The target is the Geminivirus AL1 replication-associated protein catalytic domain-containing protein from Aspergillus brasiliensis.

Target sequence: MAFGRFPLKVSQQSSVGTAGPLPHASDSSHKKLHCRWMFLTYTECSLSDEAAFVEGLRARLKQRHLTSAEFYGCREEHTQKGVRYHVLLDVGKQINWLVSSARRFLRVSDDPLESIKIRGHSPKQRTDDFIIKHMEECELRADGAAFGRLTSAIAVQAIARKQRCPHCGQPKTKCCKAC

Starting binder: QKPTREELLELVEILGEIKRRMPNPIIQGFYDDAADYLNKGKRKISYDALKDAFRFVADELEEAAQ

Co-folded model of the target and the binder:
Amino acid sequence: MAFGRFPLKVSQQSSVGTAGPLPHASDSSHKKLHCRWMFLTYTECSLSDEAAFVEGLRARLKQRHLTSAEFYGCREEHTQKGVRYHVLLDVGKQINWLVSSARRFLRVSDDPLESIKIRGHSPKQRTDDFIIKHMEECELRADGAAFGRLTSAIAVQAIARKQRCPHCGQPKTKCCKAC
Amino acid sequence: QKPTREELLELVEILGEIKRRMPNPIIQGFYDDAADYLNKGKRKISYDALKDAFRFVADELEEAAQ
């Protein structure tokens, strides 16, 4: 756990980096992210050390005063551009940010802002469906064990439902193969 | 739609002063976006960017004070 008691370090170690151009016109950067739950993909993260990424994300959430926030996620090995991290984030409250602002608030390292993809939960989808889908996506993509934990009541319900066969209702470890 | 163009220009000027006193690429990005949206007549989006920017600045100042 690192204390993030710093101004951002500007132009000291990092040399170049022309910031990339603004996101493409089809990018939703100007749209509002109005949700409590979101799925983040850091597609080109230079922090290959998972522990460093996890501590960095905790520091960003603390900086935003999101003291109830929790997340569940995974590291995915990438062949050429660093690693990917997939994070199901429970902010702990409803936020109302521009997508471009969310990328800035949740940026863990010096990676390009456009490499951070965000999908906010929509009220048209059940929250437990969103949670299950993205926990399963993390588990499918992980190159190791998933990290983090989710403890809110809706997450506990979603985790319990995730562990049962949708056809017979038995735990998946006991479900007959006929299902 | 609540703020006028003149009120938003004032907020952009305040953020510009903050940007000069606290050099930070993230603050620079907020400033550029807010100014650009305002120049394009997109007042609500510019206001949303300014609100998010001032939240970021406040968080930075609180962190520094600890």
């Amino acid at each position: 756990m690192a204390f993030g008691r710093f101004p951002l370090k500007v132009s000291q170690q990092s040399s170049v980096g022309t910031a990339g151009p603004l996101p493409h016109a089809s990018d939703s950067s100007h749209k509002k992210l109005h949700c409590r739950w979101m799925f983040l993909t850091y597609t080109e993260c230079s922090l290959s050390d998972e522990a460093a990424f996890v501590e960095g994300l905790r520091a960003r959430l603390k900086q935003r005063h999101l003291t109830s926030a929790e997340f569940y996620g995974c590291r995915e090995e990438h062949t050429q551009k660093g690693v990917r991290y997939h994070v199901l984030l429970d902010v702990g409250k409803q936020i109302n940010w521009l997508v471009s602002s969310a990328r800035r608030f949740l940026r863990v390292s010096d990676d390009p802002l456009e490499s951070i993809k965000i999908r906010g939960h929509s009220p048209k989808q059940r929250t437990d469906d969103f949670i299950i889908k993205h926990m399963e996506e993390c588990e499918l993509r992980a190159d190791g064990a998933a990290f983090g934990r989710l403890t809110s009541a809706i997450a506990v319900q979603a985790i319990a439902r995730k562990q049962r066969c949708p056809h017979c209702g038995q735990p998946k470890t006991k479900c007959c193969k006929a299902c | 739609q609540k703020p006028t163009r003149e009120e938003l220009l004032e907020l952009v000027e305040i953020l510009g002063e903050i940007k000069r006193r606290m050099p930070n690429p993230i603050i620079q990005g907020f400033y550029d976006d807010a100014a650009d949206y305002l120049n394009k007549g997109k007042r609500k989006i510019s206001y949303d960017a300014l609100k998010d920017a001032f939240r970021f600045v406040a968080d930075e100042l609180e962190e520094a004070a600890q």

Every structure and ranking here is a prediction, and none comes from a measurement.

What happens when the binder changes isoleucine 45 to lysine, aspartate 48 to alanine and aspartate 52 to histidine? The design ranks far lower than the start and has no reliable pose. In the start, Asp48 forms a salt bridge with target Lys32, Asp52 hydrogen-bonds to target Ser101 and the Leu98 backbone, and Ile45 rests against target His30. Losing both carboxylates probably undoes those polar links.

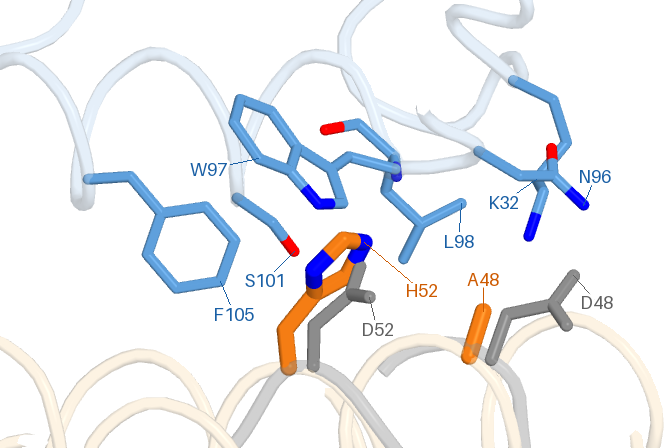
Aspartate 48 to alanine and aspartate 52 to histidine near target Lys32 and Ser101, with old side chains gray, new ones orange and target residues blue. Each close-up shows one of several predicted models, with close polar atoms joined by dashes; the text counts only contacts that most of the models share.

How about isoleucine 45 to valine, phenylalanine 56 to methionine, glutamate 63 to glutamine and alanine 64 to glutamate? By the model, binding is far less likely. The binder's Phe56 ring lies against target Arg64 and Phe105, and flexible methionine may replace it poorly, though no dependable structure confirms this.

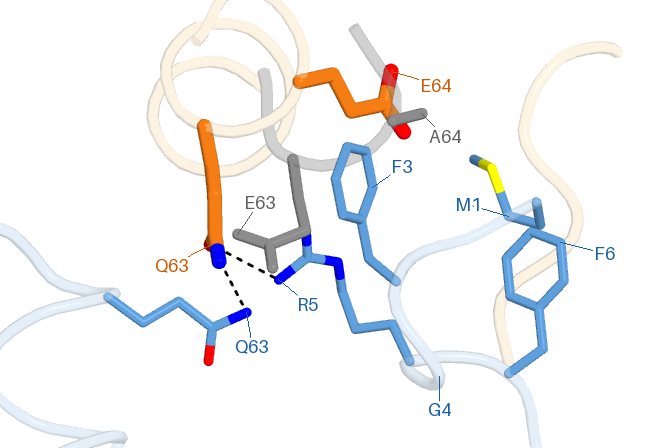
Glutamate 63 to glutamine and alanine 64 to glutamate near target Arg5 and Gln63.

What follows from aspartate 59 to asparagine, glutamate 62 to arginine and glutamate 63 to lysine? The ranking falls steeply. Asparagine cannot keep the salt bridge from binder Asp59 to target Arg64, and the added positive charges may repel that arginine.

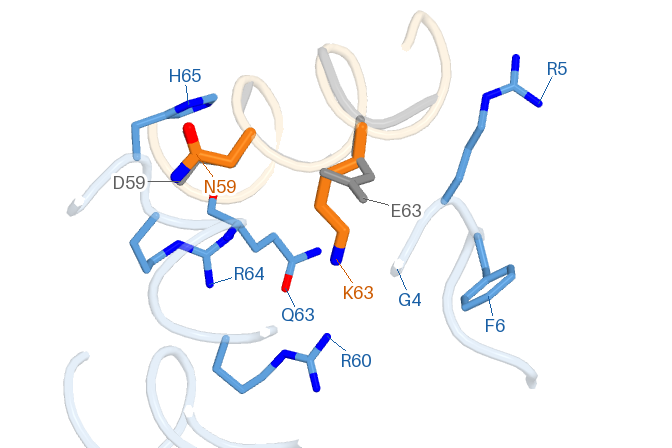
Aspartate 59 to asparagine and glutamate 63 to lysine near target Gln63 and Arg64.

Where do proline 25 to leucine, aspartate 48 to glutamate, aspartate 52 to threonine and phenylalanine 56 to leucine leave the design? It ranks far below the start. Threonine may miss the hydrogen bonds of binder Asp52, while leucine offers target Phe105 no aromatic partner, but these effects cannot be separated.

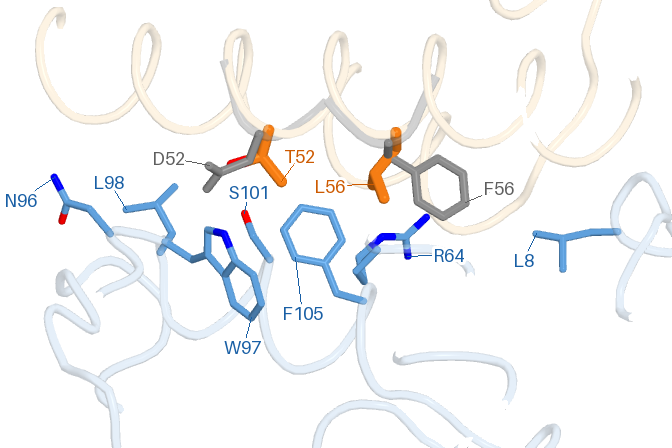
Aspartate 52 to threonine and phenylalanine 56 to leucine near target Ser101 and Phe105.

What of asparagine 24 to methionine, glutamate 63 to tyrosine, alanine 64 to tyrosine and glutamine 66 to glutamate? This design is much less likely to bind, by the model. Originally Asn24 touches target Leu8, and the other three sit near target Arg5. Two bulky rings might crowd that region.

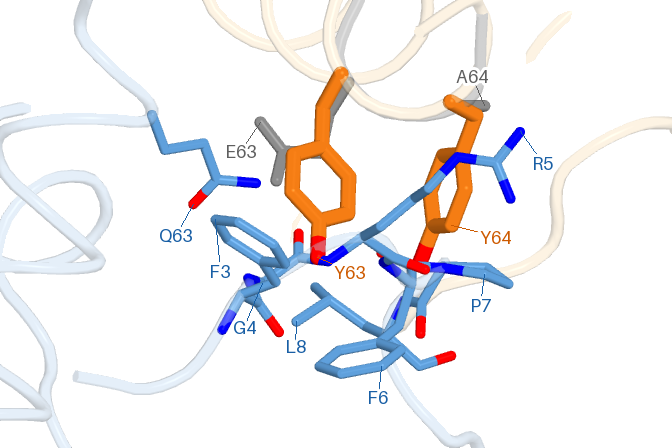
Glutamate 63 to tyrosine and alanine 64 to tyrosine near target Arg5.

Does alanine 49 to valine matter on its own? It ranks far lower, and the model cannot place the binder with confidence. Binder Ala49 only grazes target Leu98, a contact too slight to explain the drop.

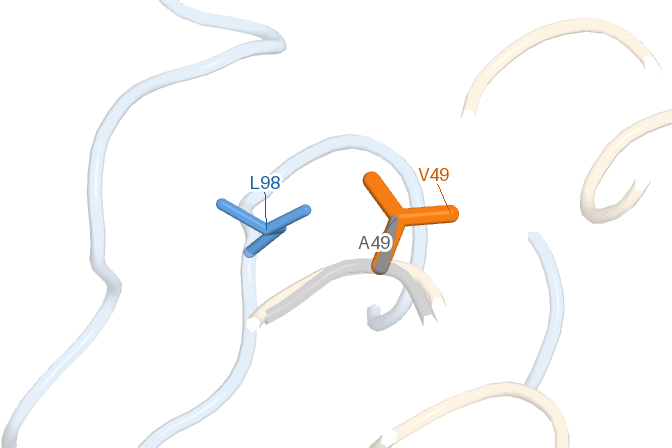
Alanine 49 to valine beside target Leu98.

How do aspartate 33 to asparagine, aspartate 48 to glutamate and aspartate 59 to tryptophan fare? Predicted binding becomes far less likely. The binder gives up the charges that pair Asp33 with target Arg104 and Asp59 with target Arg64, a plausible cost on this basic surface.

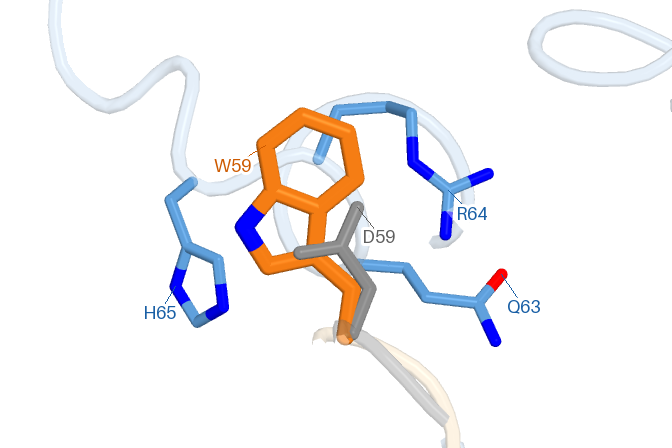
Aspartate 59 to tryptophan near target Gln63, Arg64 and His65.

And phenylalanine 30 to tyrosine alone? It ranks far lower. Phe30, on the binder's second helix, nestles against target Ser101, Arg104 and Phe105. Tyrosine adds only a hydroxyl, which suggests that this spot lacks room or a partner for a polar group.

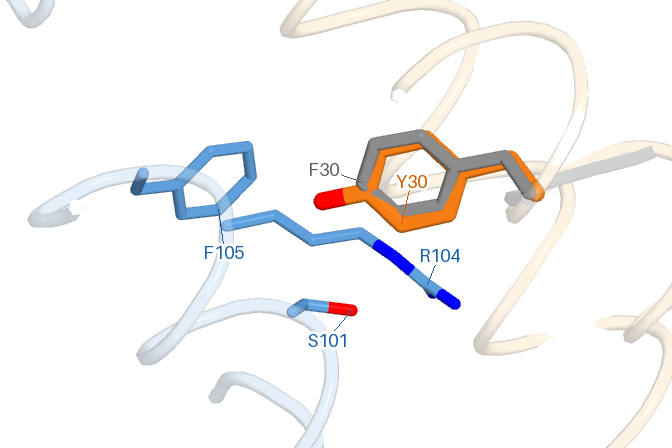
Phenylalanine 30 to tyrosine near target Ser101, Arg104 and Phe105.

What comes of asparagine 24 to glutamate, aspartate 48 to serine and glutamate 63 to arginine? The model rates binding as much less likely. Serine cannot form a salt bridge with target Lys32, and the new arginine could be repelled by target Arg5.

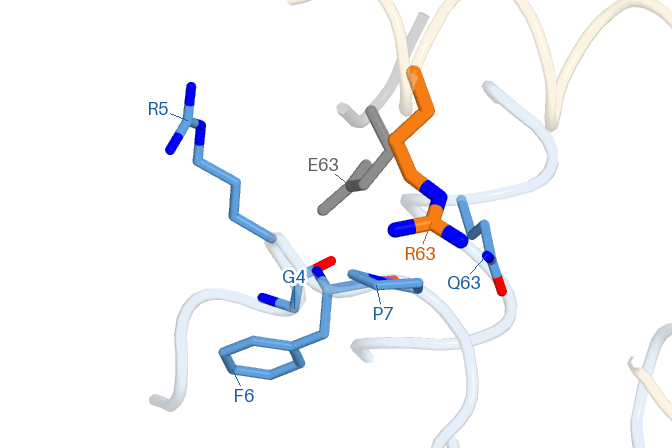
Glutamate 63 to arginine near target Arg5 and Gln63.

What if the mutations are alanine 49 to serine, aspartate 52 to glutamate, glutamate 60 to serine and glutamate 62 to tryptophan? The result ranks far beneath the start. Binder Glu60 and Glu62 originally hydrogen-bond to target Gln63 and His65. Their replacements may break these bonds, and glutamate at 52 may overreach aspartate's partners.

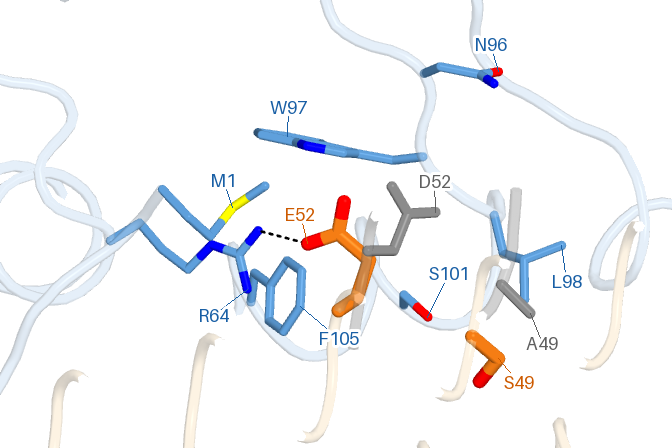
Aspartate 52 to glutamate and alanine 49 to serine near target Leu98 and Ser101.

How does the binder respond to phenylalanine 30 to leucine, alanine 49 to valine and glutamate 63 to leucine? It ranks far higher and becomes the current lead. Leu30 keeps the old ring's contacts, Val49 presses against target Leu98, and Leu63 meets target Gln63 and His65. The binder shifts, bringing its Ile26 against target Phe105 and its Tyr37 into a hydrogen bond with target His30, though its Lys51 nears the like-charged target Lys32. Better nonpolar packing is a likely reason. Since Val49 alone ranks far lower, its effect appears to depend on its companions.

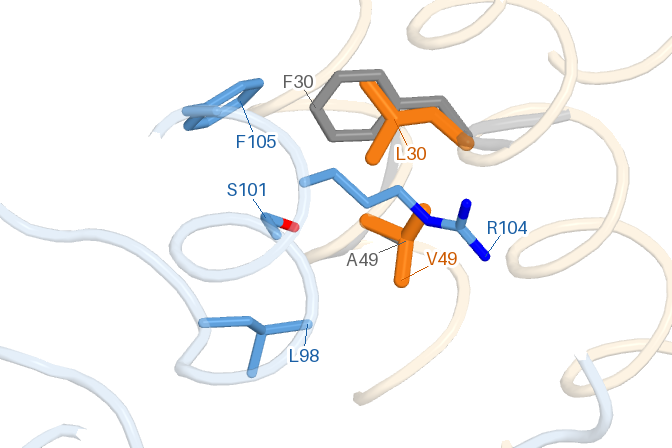
Phenylalanine 30 to leucine and alanine 49 to valine near target Leu98 and Phe105.

What does glutamate 62 to lysine do to this lead? The ranking is about level, so the mutation is not kept. A hydrogen bond to target His65 gives way to simple packing, suggesting that the bond is dispensable.

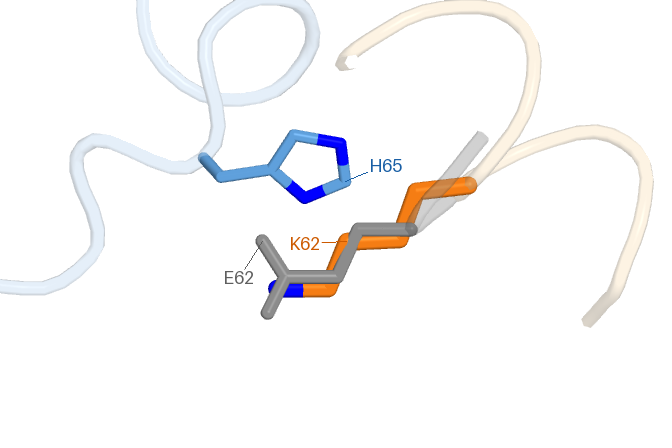
Glutamate 62 to lysine beside target His65.

Does lysine 42 to aspartate make a difference? Hardly any in rank, and the current lead stays. This binder loop position makes no lasting target contact either way. Elsewhere, binder Asp48 gains packing against target Lys32, while binder Tyr37 loses its hydrogen bond.

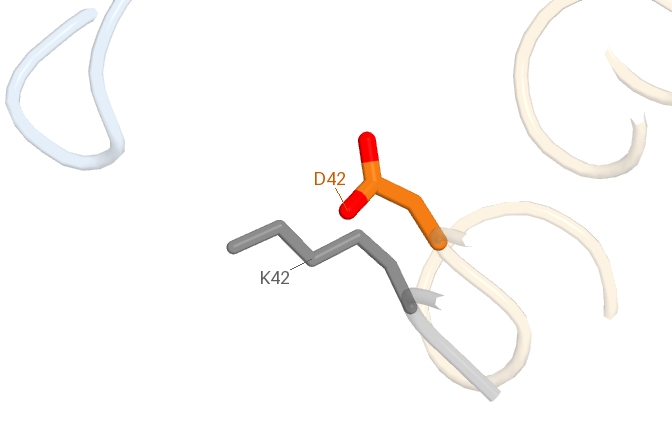
Lysine 42 to aspartate, with no target residue close enough to draw.

What about aspartate 59 to threonine? Binding is far less likely, by the model, and no trustworthy pose emerges. In the current lead, Asp59 pairs with target Arg64 and makes a backbone hydrogen bond with target His65. This lone mutation suggests that the carboxylate matters, although branched threonine may also suit the helix poorly.

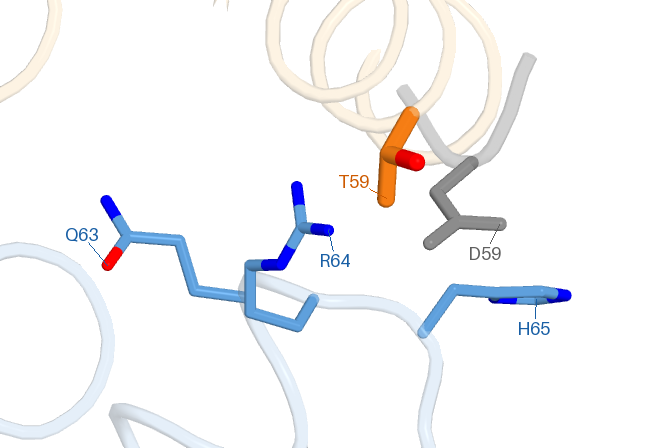
Aspartate 59 to threonine near target Arg64 and His65.

Where does a design land with valine 12 to isoleucine, glutamate 13 to lysine, aspartate 32 to alanine and leucine 63 to phenylalanine? It ranks far below the current lead. Only position 63 steadily touches the target, where the ring trades target Gln63 for Lys62 and keeps His65. The binder moves, and its Tyr37 leaves target His30. The larger ring could be responsible, but so could the other mutations.

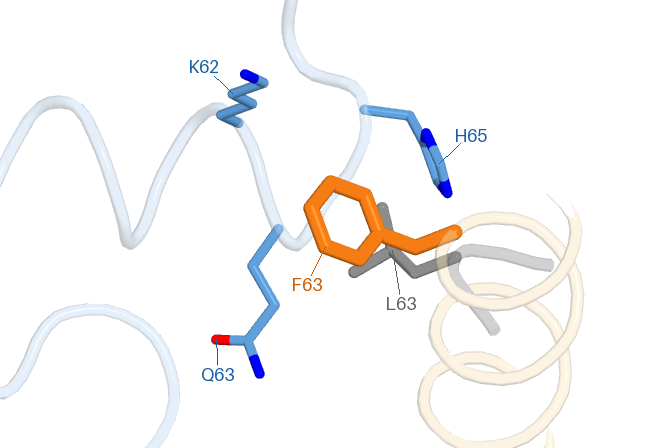
Leucine 63 to phenylalanine near target Lys62, Gln63 and His65.

What is the effect of isoleucine 26 to valine, alanine 35 to arginine, isoleucine 45 to valine and glutamate 62 to lysine? This design ranks higher and takes over as the current lead. In an adjusted pose, Val26 reaches target Arg104 as well as Phe105, Val45 still touches target His30, and Lys62 lies against target His65. Binder Arg35 makes no consistent contact. The smaller valines may let the helices settle better, though no mutation can be singled out.

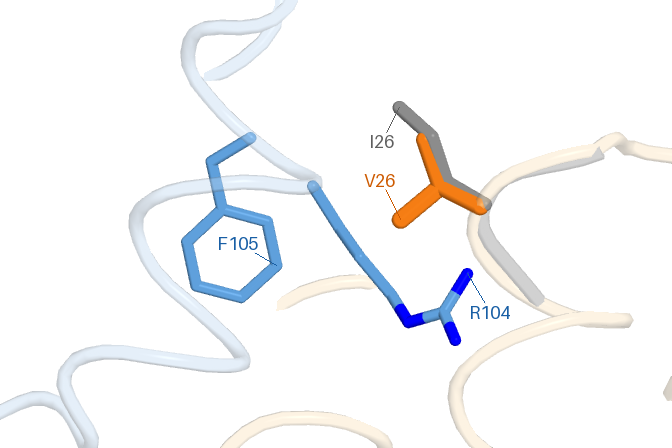
Isoleucine 26 to valine near target Arg104 and Phe105.

How does arginine 55 to serine compare? The model finds binding more likely, and the mutation is carried forward. Binder Arg55 only brushes target Arg64, whereas serine hydrogen-bonds to it. Swapping a like charge for a small polar partner probably explains the gain.

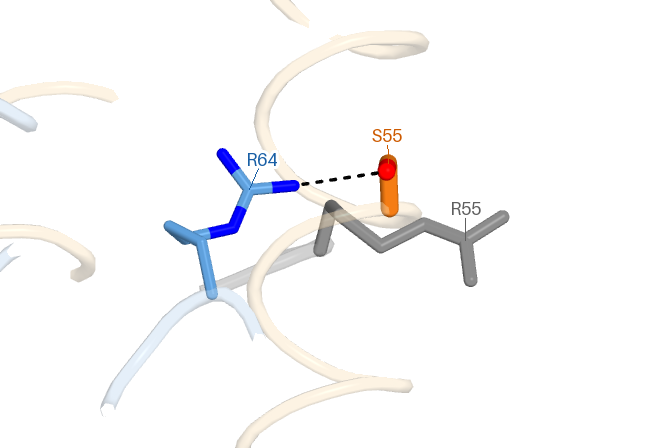
Arginine 55 to serine beside target Arg64.

What happens with valine 26 to isoleucine, leucine 30 to proline and glutamine 66 to valine? The design ranks far lower than the current lead. Proline is the main suspect, since it tends to break helices and replaces a leucine that fits against target Ser101, Arg104 and Phe105.

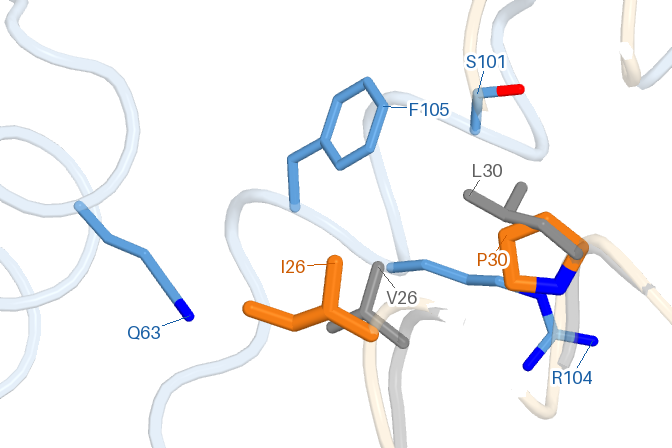
Valine 26 to isoleucine and leucine 30 to proline near target Arg104 and Phe105.

The best design is the one that introduces Ser55, also carrying Val26, Leu30, Arg35, Val45, Val49, Lys62 and Leu63. It ranks far higher than the start, with a confidently predicted interface.

Final binder: QKPTREELLELVEILGEIKRRMPNPVIQGLYDDARDYLNKGKRKVSYDVLKDAFSFVADELKLAAQ

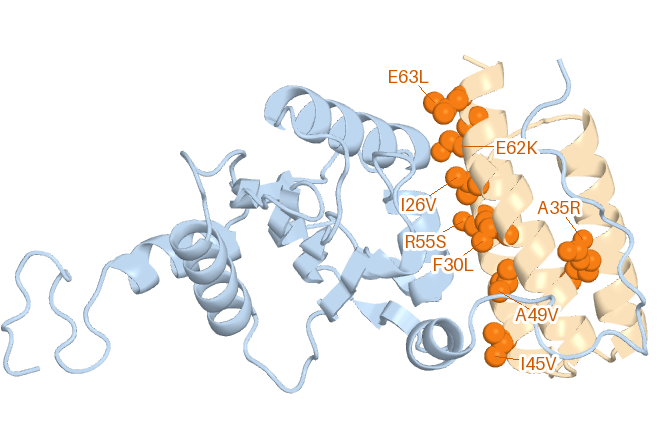
The final complex, with the target pale blue, the binder pale orange and side chains that differ from the start as orange spheres.

For this target, the predictions favor binder aspartates at 33, 48 and 59, facing target Arg104, Lys32 and Arg64, with the clearest evidence at 59. They also favor a small polar residue at binder position 55. The best design retains Asp52 for hydrogen bonds to target Leu98 and Ser101, and Glu60 for one to target Gln63.

Nonpolar binder residues complete the favored surface: Val26, Leu30 and Phe56 around target Phe105, Tyr37 and Val45 at target His30, Val49 at target Leu98, and Leu63 by target His65. Binder position 62 accepts either charge. The predictions argue against tyrosine and probably proline at 30, against Val49 without its accompanying mutations, and against removing the acids that face the target's basic residues.